# Side-chain replacements in a minibinder against a Ysc84 actin-binding domain-containing protein

Target, a Ysc84 actin-binding domain-containing protein: MAASLALAGCTTTGSSGESPATDAAHRQEIDAAVDGTMSKLFSTVQGSHELVSKAQGVLVFPSVKKAAFIVGGSFGEGALRVGGKTAGYYSTASASFGLQAGAQSTAVIFLFMTASSLQKFQSSSGWAAGADAAVSLAKVGANGALDTKSIDSEVVAIVLTNAGLMADVSVAGTKVTRMNL

Starting binder, 70 residues: NHNLERLLYLFASFFVEGGIIGEEELRRLIRRAGISKDDVREFIRYLRRKYDQNDDDVREFIRLLERIAQ

A model of the two together, with the target as the first chain:
Amino acid sequence: MAASLALAGCTTTGSSGESPATDAAHRQEIDAAVDGTMSKLFSTVQGSHELVSKAQGVLVFPSVKKAAFIVGGSFGEGALRVGGKTAGYYSTASASFGLQAGAQSTAVIFLFMTASSLQKFQSSSGWAAGADAAVSLAKVGANGALDTKSIDSEVVAIVLTNAGLMADVSVAGTKVTRMNL
Amino acid sequence: NHNLERLLYLFASFFVEGGIIGEEELRRLIRRAGISKDDVREFIRYLRRKYDQNDDDVREFIRLLERIAQ
Repeated sequence: MAASLALAGCTTTGSSGESPATDAAHRQEIDAAVDGTMSKLFSTVQGSHELVSKAQGVLVFPSVKKAAFIVGGSFGEGALRVGGKTAGYYSTASASFGLQAGAQSTAVIFLFMTASSLQKFQSSSGWAAGADAAVSLAKVGANGALDTKSIDSEVVAIVLTNAGLMADVSVAGTKVTRMNL
Repeated sequence: NHNLERLLYLFASFFVEGGIIGEEELRRLIRRAGISKDDVREFIRYLRRKYDQNDDDVREFIRLLERIAQ
């Protein structure tokens, strides 16, 4: 138990922040946030568990934020889950979404609904929604559940806030960059 | 690291602007944020270690930062 706290010593010596122990802590932080985001999605959005269960890969960015000091894109870090296990770590940038007015938490989830869309993503050196794959935004229908009837793309995006799914947002031009964690 | 977070948002803004953020604008933003050239050099090392160097946008942004850090 106490031996796990050796990370504090490594981080304080790390003017670099580049040690394997720091990377392991970073991976654990992202994985925990991904788990929390998926639990929130399933508990708050009817039909989301069923939709996600059909995906071949689930790319989750738990907290995508804009900085107060700069006008521009939003940034977040996340992970790709394949078969329930993390297959890689990624960052994202977009102009279209992020932290809204107030303290809203904005999560962005991409569902790769086919093996080919997942393989293309995993083999990419930088991936952009719209440019590298057509992406459909998941929306809540009139009955309060996810409306899957309008989905006509191999990749589905879910943009989740404290107020529910964000509508009328474009994910086109969202850039995803692989991290070496 | 507070300056690392700020530099990550500048990195993200570069992608959103399609690489339009030029050296002079980036220098101005870095100066306004109180980020030193040493912090920029450390961020370049961070990007090289943490991000896929086959990504053209990552490489282009690193080249820009290198000019700023001299």

The site spanned target strands bearing Phe75, Ala93 and Lys175, and the neighbouring Lys65–Gly73 loop, all met by binder helix 1. Binder helix 3 and the residues after it reached target Glu18, Asp23 and Lys175–Leu181.

All structures and outcomes here are model predictions, plausible but untested by experiment. Each mutant was compared with its parent, the best design up to that point.

## S13D and D52G

Binder Ser13, in helix 1, hydrogen-bonded to the backbone of target Gly73, while loop residue Asp52 paired backbones with target Arg178. The mutant scored far below the parent and could not be placed reliably on the target. A charge beside Gly73 or a floppier loop could have been responsible.

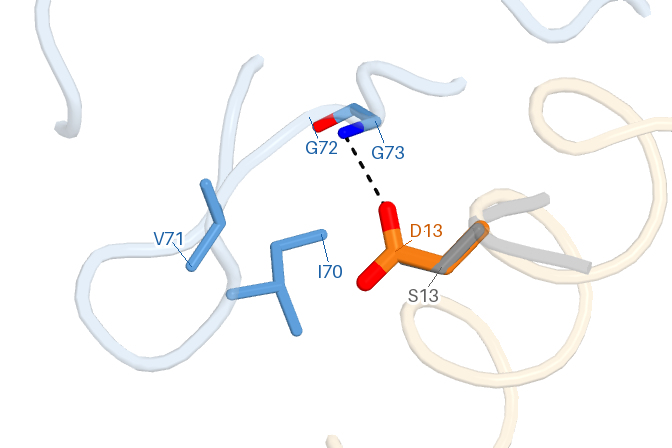
S13D beside target Ile70–Gly73, with the old side chain gray, the new one orange and target residues blue. Here and below, any dashes link polar atoms that lie close in one sampled model; a bond that most other predictions lack is treated as absent in the text.

## L4R and D38R

Neither Leu4 in helix 1 nor Asp38 in helix 3 had a lasting target contact. This mutant scored above the parent and took its place. Arg4 formed a salt bridge with target Glu18, while Arg38 stayed off the interface. Binder Tyr46 and Lys50 also gained contact with Glu18, and Arg49 with target Ser19. Positive charge near Glu18 probably helped, although the replacements were not tested separately.

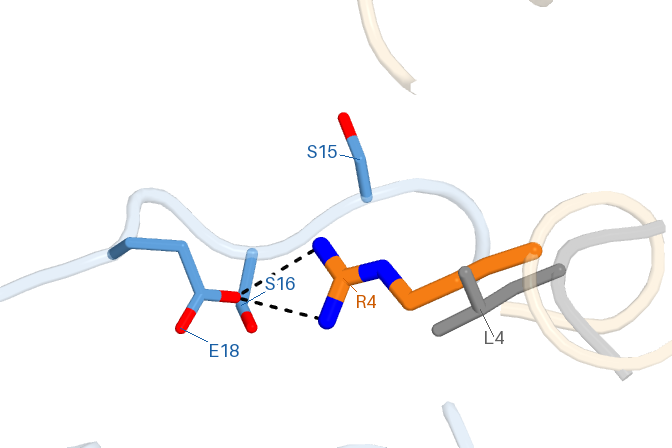
L4R near target Ser15, Ser16 and Glu18.

## Y9N and E42D

Tyr9 in helix 1 lay across target Lys65–Ala67, Phe69 and Phe75; Glu42 in helix 3 only grazed target Ser15. The pair scored below the parent. Asn9 retained just Ala67, Asp42 made no stable contact, and binder Ser13 lost its hydrogen bond. The reduced coverage of the target loop may have contributed.

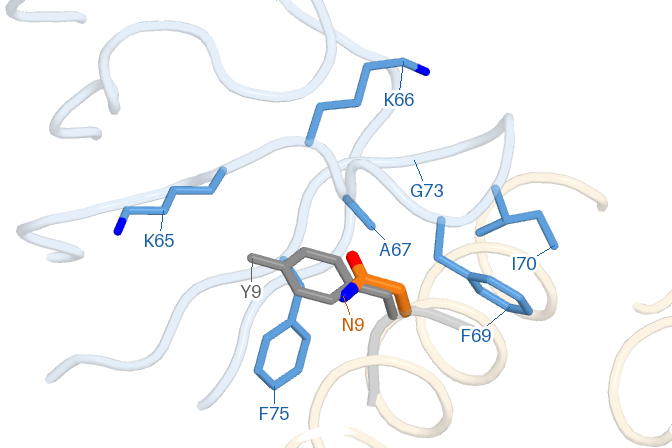
Y9N with target Lys65–Ala67, Phe69 and Phe75.

## R6A and Y9K

Arg6 in helix 1 rested against target Phe69, which Tyr9 also touched. The result scored far below the parent. Ala6 left the interface, Lys9 reached only Ala67 and Phe69, and the Ser13 bond disappeared. Lysine may have been a poor match for a loop already carrying Lys65 and Lys66.

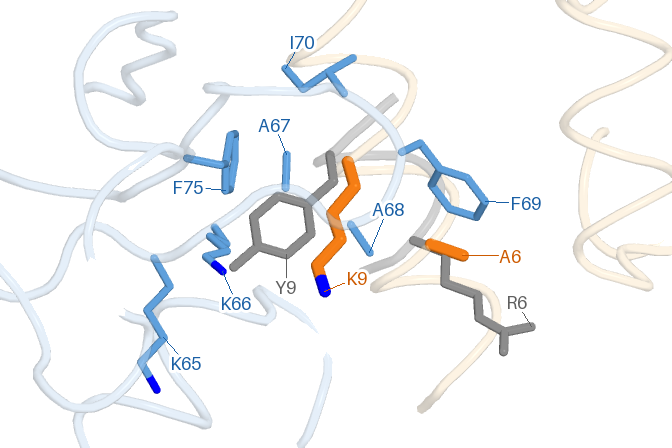
Y9K and R6A beside target Lys65–Ile70 and Phe75.

## Y9Q and D52Q

These replacements removed the Tyr9 ring from the target loop and the Asp52 charge from beside target Arg178. Together they scored below the parent. Gln52 preserved the backbone pairing, and Gln9 hydrogen-bonded to the backbone of target Ala68 and Phe69. However, binder Ala12 lost target Ala93 and Ser13 lost its bond, suggesting that helix 1 had shifted.

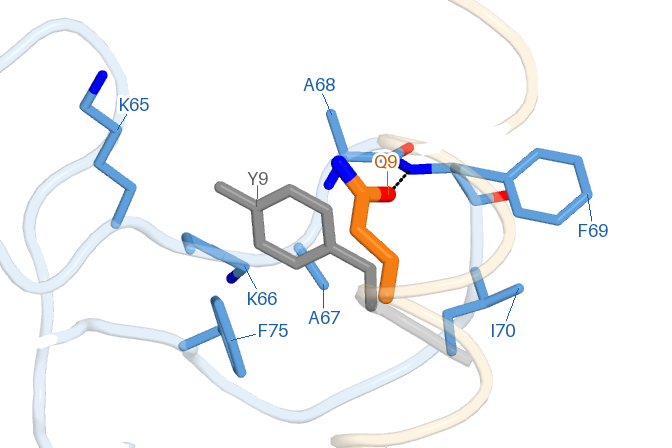
Y9Q among target Lys65–Ile70 and Phe75.

## K50Y and D57W

Lys50 in helix 3 formed salt bridges with target Glu18 and Asp23, and Asp57 in helix 4 formed one with target Lys175. The mutant scored below the parent. Tyr50 hydrogen-bonded to Asp23 and Trp57 lay against target Ala93, Lys175 and Thr177, but binder Asp52 lost its backbone pairing. Aromatic contact apparently did not make up for the missing charge pairs.

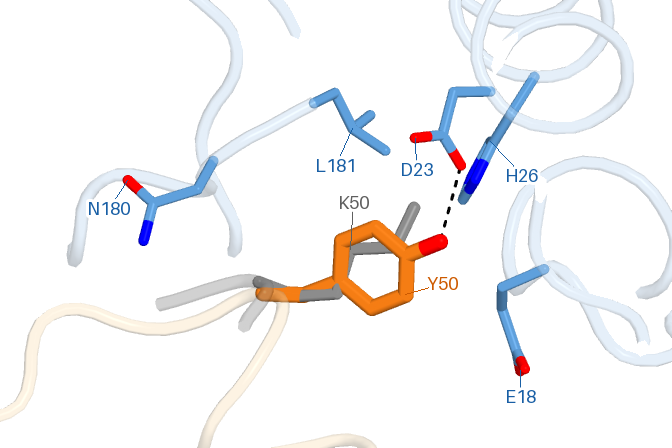
K50Y with target Glu18, Asp23, Asn180 and Leu181.

## A12M and R49L

Ala12 in helix 1 sat against target Phe75 and Ala93. Arg49 in helix 3 touched target Glu18 and Ser19 and formed a salt bridge with Asp23. This combination scored far below the parent. Met12 extended to target Ser91 and Thr92, Leu49 kept only Glu18, and the Ser13 bond was lost. Both crowding under helix 1 and the missing salt bridge were plausible causes.

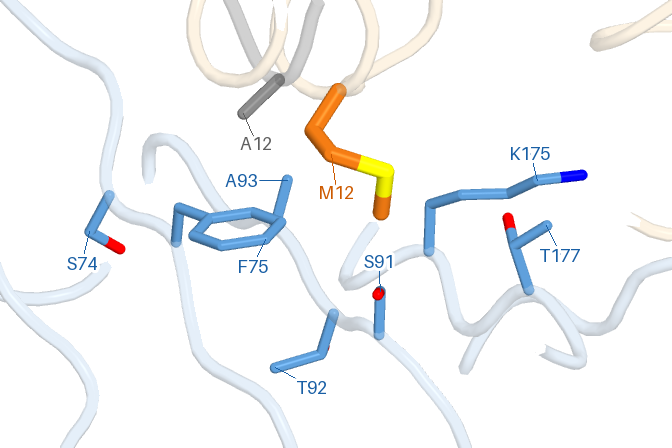
A12M against target Phe75 and Ser91–Ala93.

## Y46K and D52E

Tyr46 in helix 3 leaned on target Glu18, and Asp52 ran alongside target Arg178. The mutant scored far below the parent, with no dependable bound arrangement. Since lysine might have suited Glu18 and glutamate preserved the charge at position 52, the contacts offered no clear explanation.

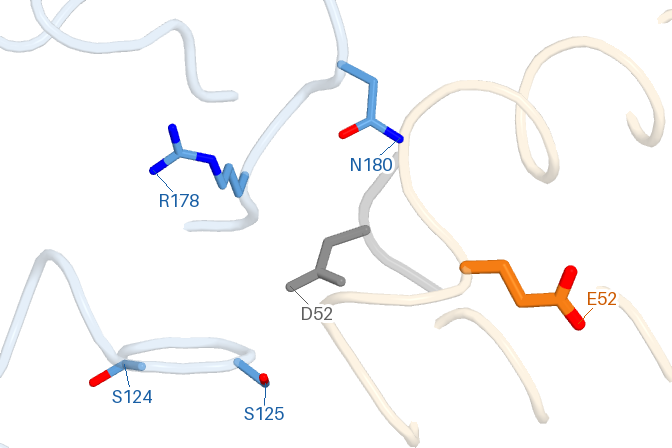
D52E laid onto the parent's pose, near target Ser125, Arg178 and Asn180.

## Y9Q and A12L

Binder Tyr9 and Ala12 shared target Phe75, with Ala12 also touching Ala93. Their replacement scored far below the parent. Gln9 again bonded to the loop backbone, but Leu12 lost Ala93, binder Leu8 lost Phe75, and the Ser13 bond broke. A bulky residue at position 12 may have propped the helix away from the strands.

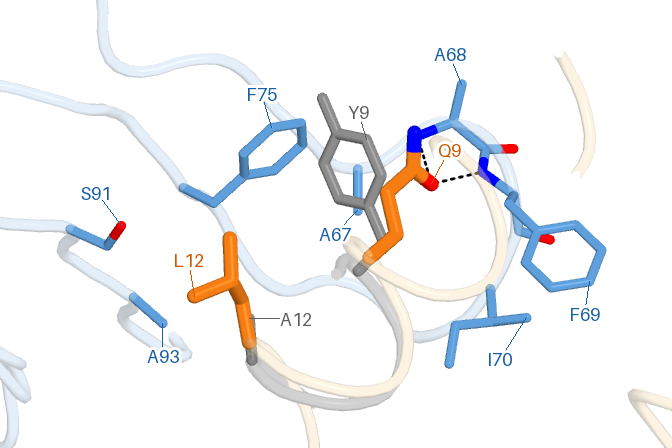
Y9Q and A12L with target Ala67–Ile70, Phe75 and Ala93.

## S13T and Y46R

In the parent, Ser13 bonded to target Gly73 and Tyr46 contacted target Glu18. The mutant scored far below it. Thr13 merely brushed target Ile70, Val71 and Gly73, Arg46 hardly reached Glu18, and binder Arg4 lost its salt bridge. Threonine's branch may have fitted poorly, or the added arginine may have disturbed the cluster around Glu18.

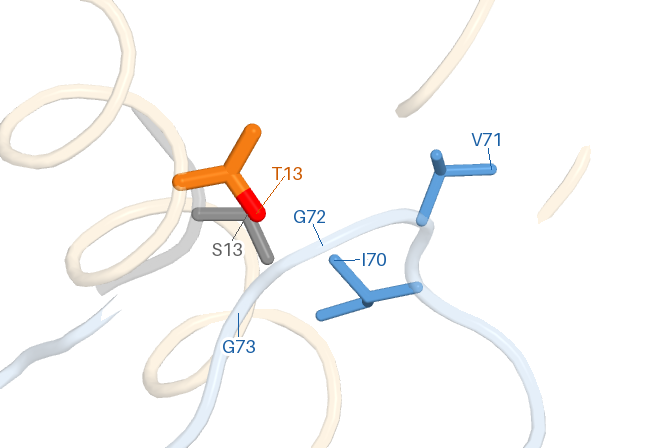
S13T next to target Ile70–Gly73.

## Y9N and F11M

Tyr9 covered the target loop and Phe75, whereas Phe11, also in helix 1, had no consistent target contact. The mutant scored above the parent and became the new one. Asn9 touched only Ala67 and Met11 skimmed Phe75, so the contacts did not explain the gain. Unlike in the earlier Y9N mutant, the Ser13 bond survived. Met11 perhaps helped the helix settle, but it was never tested alone.

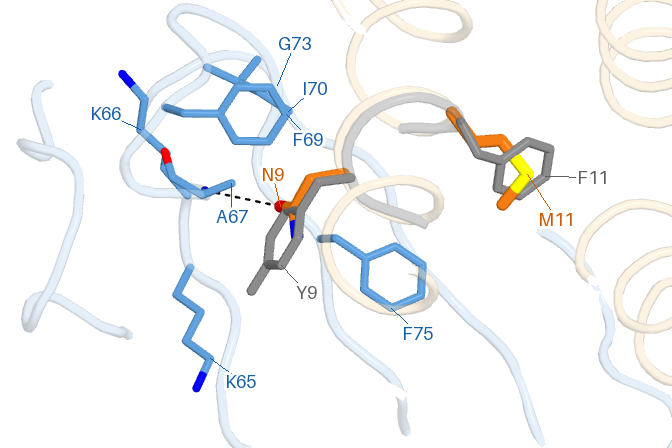
Y9N and F11M with target Lys65–Ala67, Phe69, Gly73 and Phe75.

## S13A and Y51M

Ser13 still bonded to target Gly73. Loop residue Tyr51 lay against target Ser91, Thr177 and Met179, with its backbone bonded to Asn180. The mutant scored about level with the parent, which was kept. Ala13 gave up the hydrogen bond, and Met51 exchanged Thr177 for Phe75 while retaining the Asn180 bond. Neither hydroxyl appeared essential.

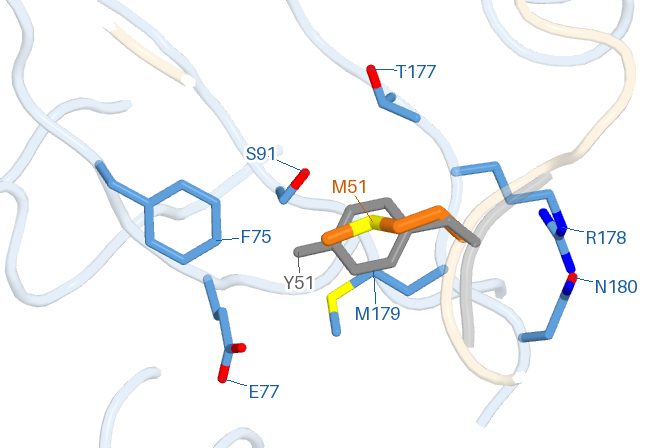
Y51M among target Phe75, Ser91 and Thr177–Asn180.

## E5Q and Y51M

Glu5 in helix 1 only just reached target Lys65, while Tyr51 occupied the patch beside target Met179. This pair also scored on a par with the parent and was not carried forward. Gln5 grazed Phe75, and Met51 contacted Phe75 and Met179 and kept the Asn180 bond. Binder Arg6 and Leu10 lost target Phe69 without evident cost.

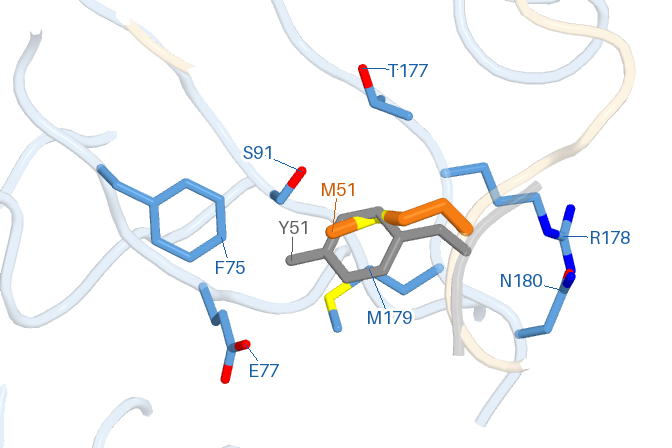
Y51M with target Phe75, Thr177, Met179 and Asn180.

## E5Q and S13A

Here the marginal contact of Glu5 with target Lys65 and the bond from Ser13 to target Gly73 were altered together. The mutant scored much like the parent, which remained. Gln5 lightly touched Phe75 and Ala13 skimmed target Ile70–Gly73. Small size probably mattered more than hydrogen bonding at position 13, so the bond's loss in earlier mutants may only have signalled a displaced helix.

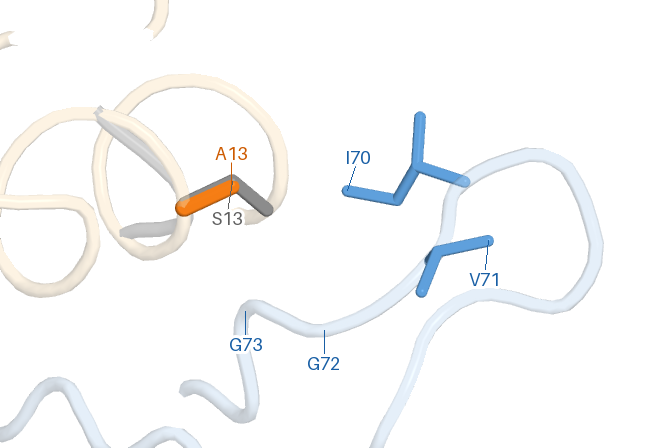
S13A alongside target Ile70–Gly73.

## F15D and K50V

Phe15 in helix 1 rested on target Ala93 and Lys175, and Lys50 bridged target Glu18 and Asp23. The mutant scored far below the parent, and its position on the target was uncertain. It had shed both a hydrophobic contact and the Lys50 salt bridges; either loss could have mattered.

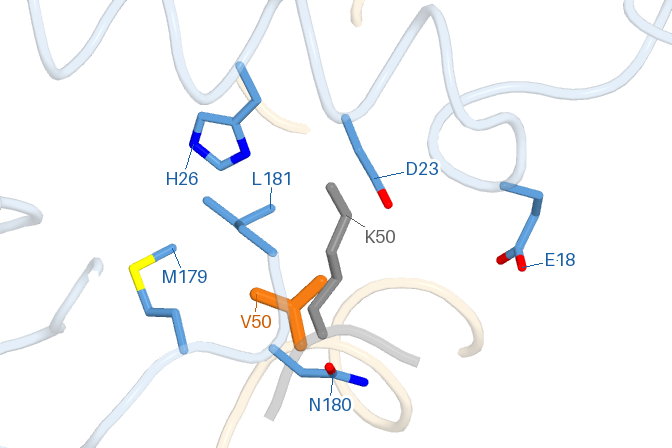
K50V near target Glu18, Asp23, Asn180 and Leu181.

## R6A and E42D

Arg6 contacted target Phe69, and Glu42 faintly touched target Ser15. The mutant scored about the same as the parent and was set aside. Ala6 still met Phe69, though binder Leu10 no longer did, and Asp42 lay off the interface. This tolerance hinted that position 9 drove the earlier losses involving these replacements, although the parent had since changed.

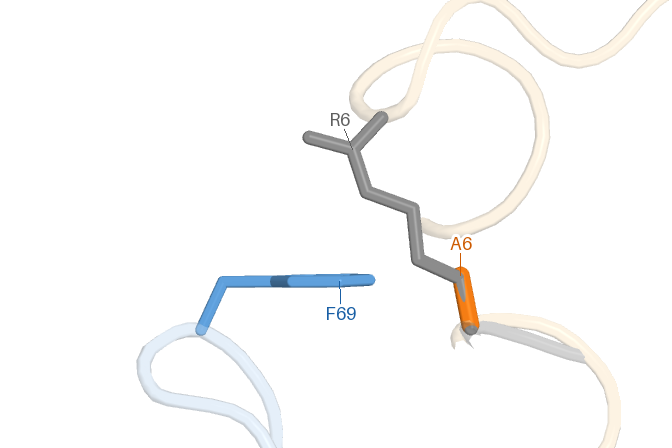
R6A beside target Phe69.

## The final design

The best design carried L4R, Y9N, F11M and D38R. It scored far above the start, with a confidently predicted interface.

Final binder: NHNRERLLNLMASFFVEGGIIGEEELRRLIRRAGISKRDVREFIRYLRRKYDQNDDDVREFIRLLERIAQ

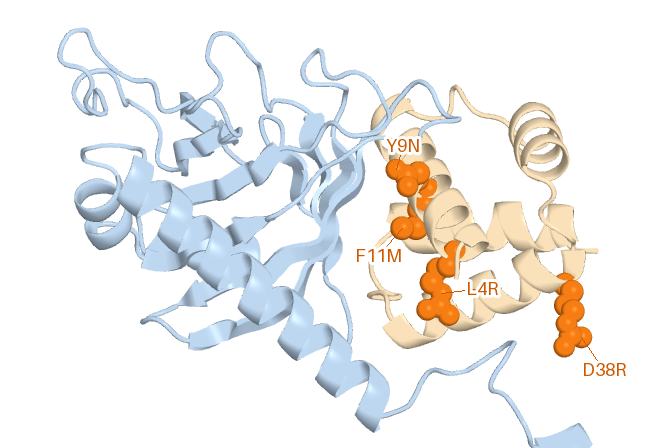
The final complex, with the target pale blue, the binder pale orange and side chains differing from the start as orange spheres.

## What this target wants from a binder

The predictions favored a first helix lying close to the target strands, with hydrophobic Leu8, Phe15 and Val16 covering target Phe75, Ala93 and Ser94. They favored small side chains in between: alanine at 12, and serine or alanine at 13. Position 9 accepted tyrosine, or asparagine together with Met11, while positions 5, 6 and 42 appeared permissive.

They also favored complementary charges, with binder Arg4, Arg49 and Lys50 around target Glu18 and Asp23, and binder Asp55 and Asp57 facing target Lys175. Binder residues 50–52 supplied backbone hydrogen bonds to target Arg178 and Asn180, with tyrosine or methionine at 51 against Met179.

The changes to avoid were larger residues at 12 or 13, lysine or glutamine at 9, removal of the salt bridges, and replacement of Phe15, Tyr46 or Asp52. Each appeared only in lower-scoring double mutants, so the individual costs remain inferences.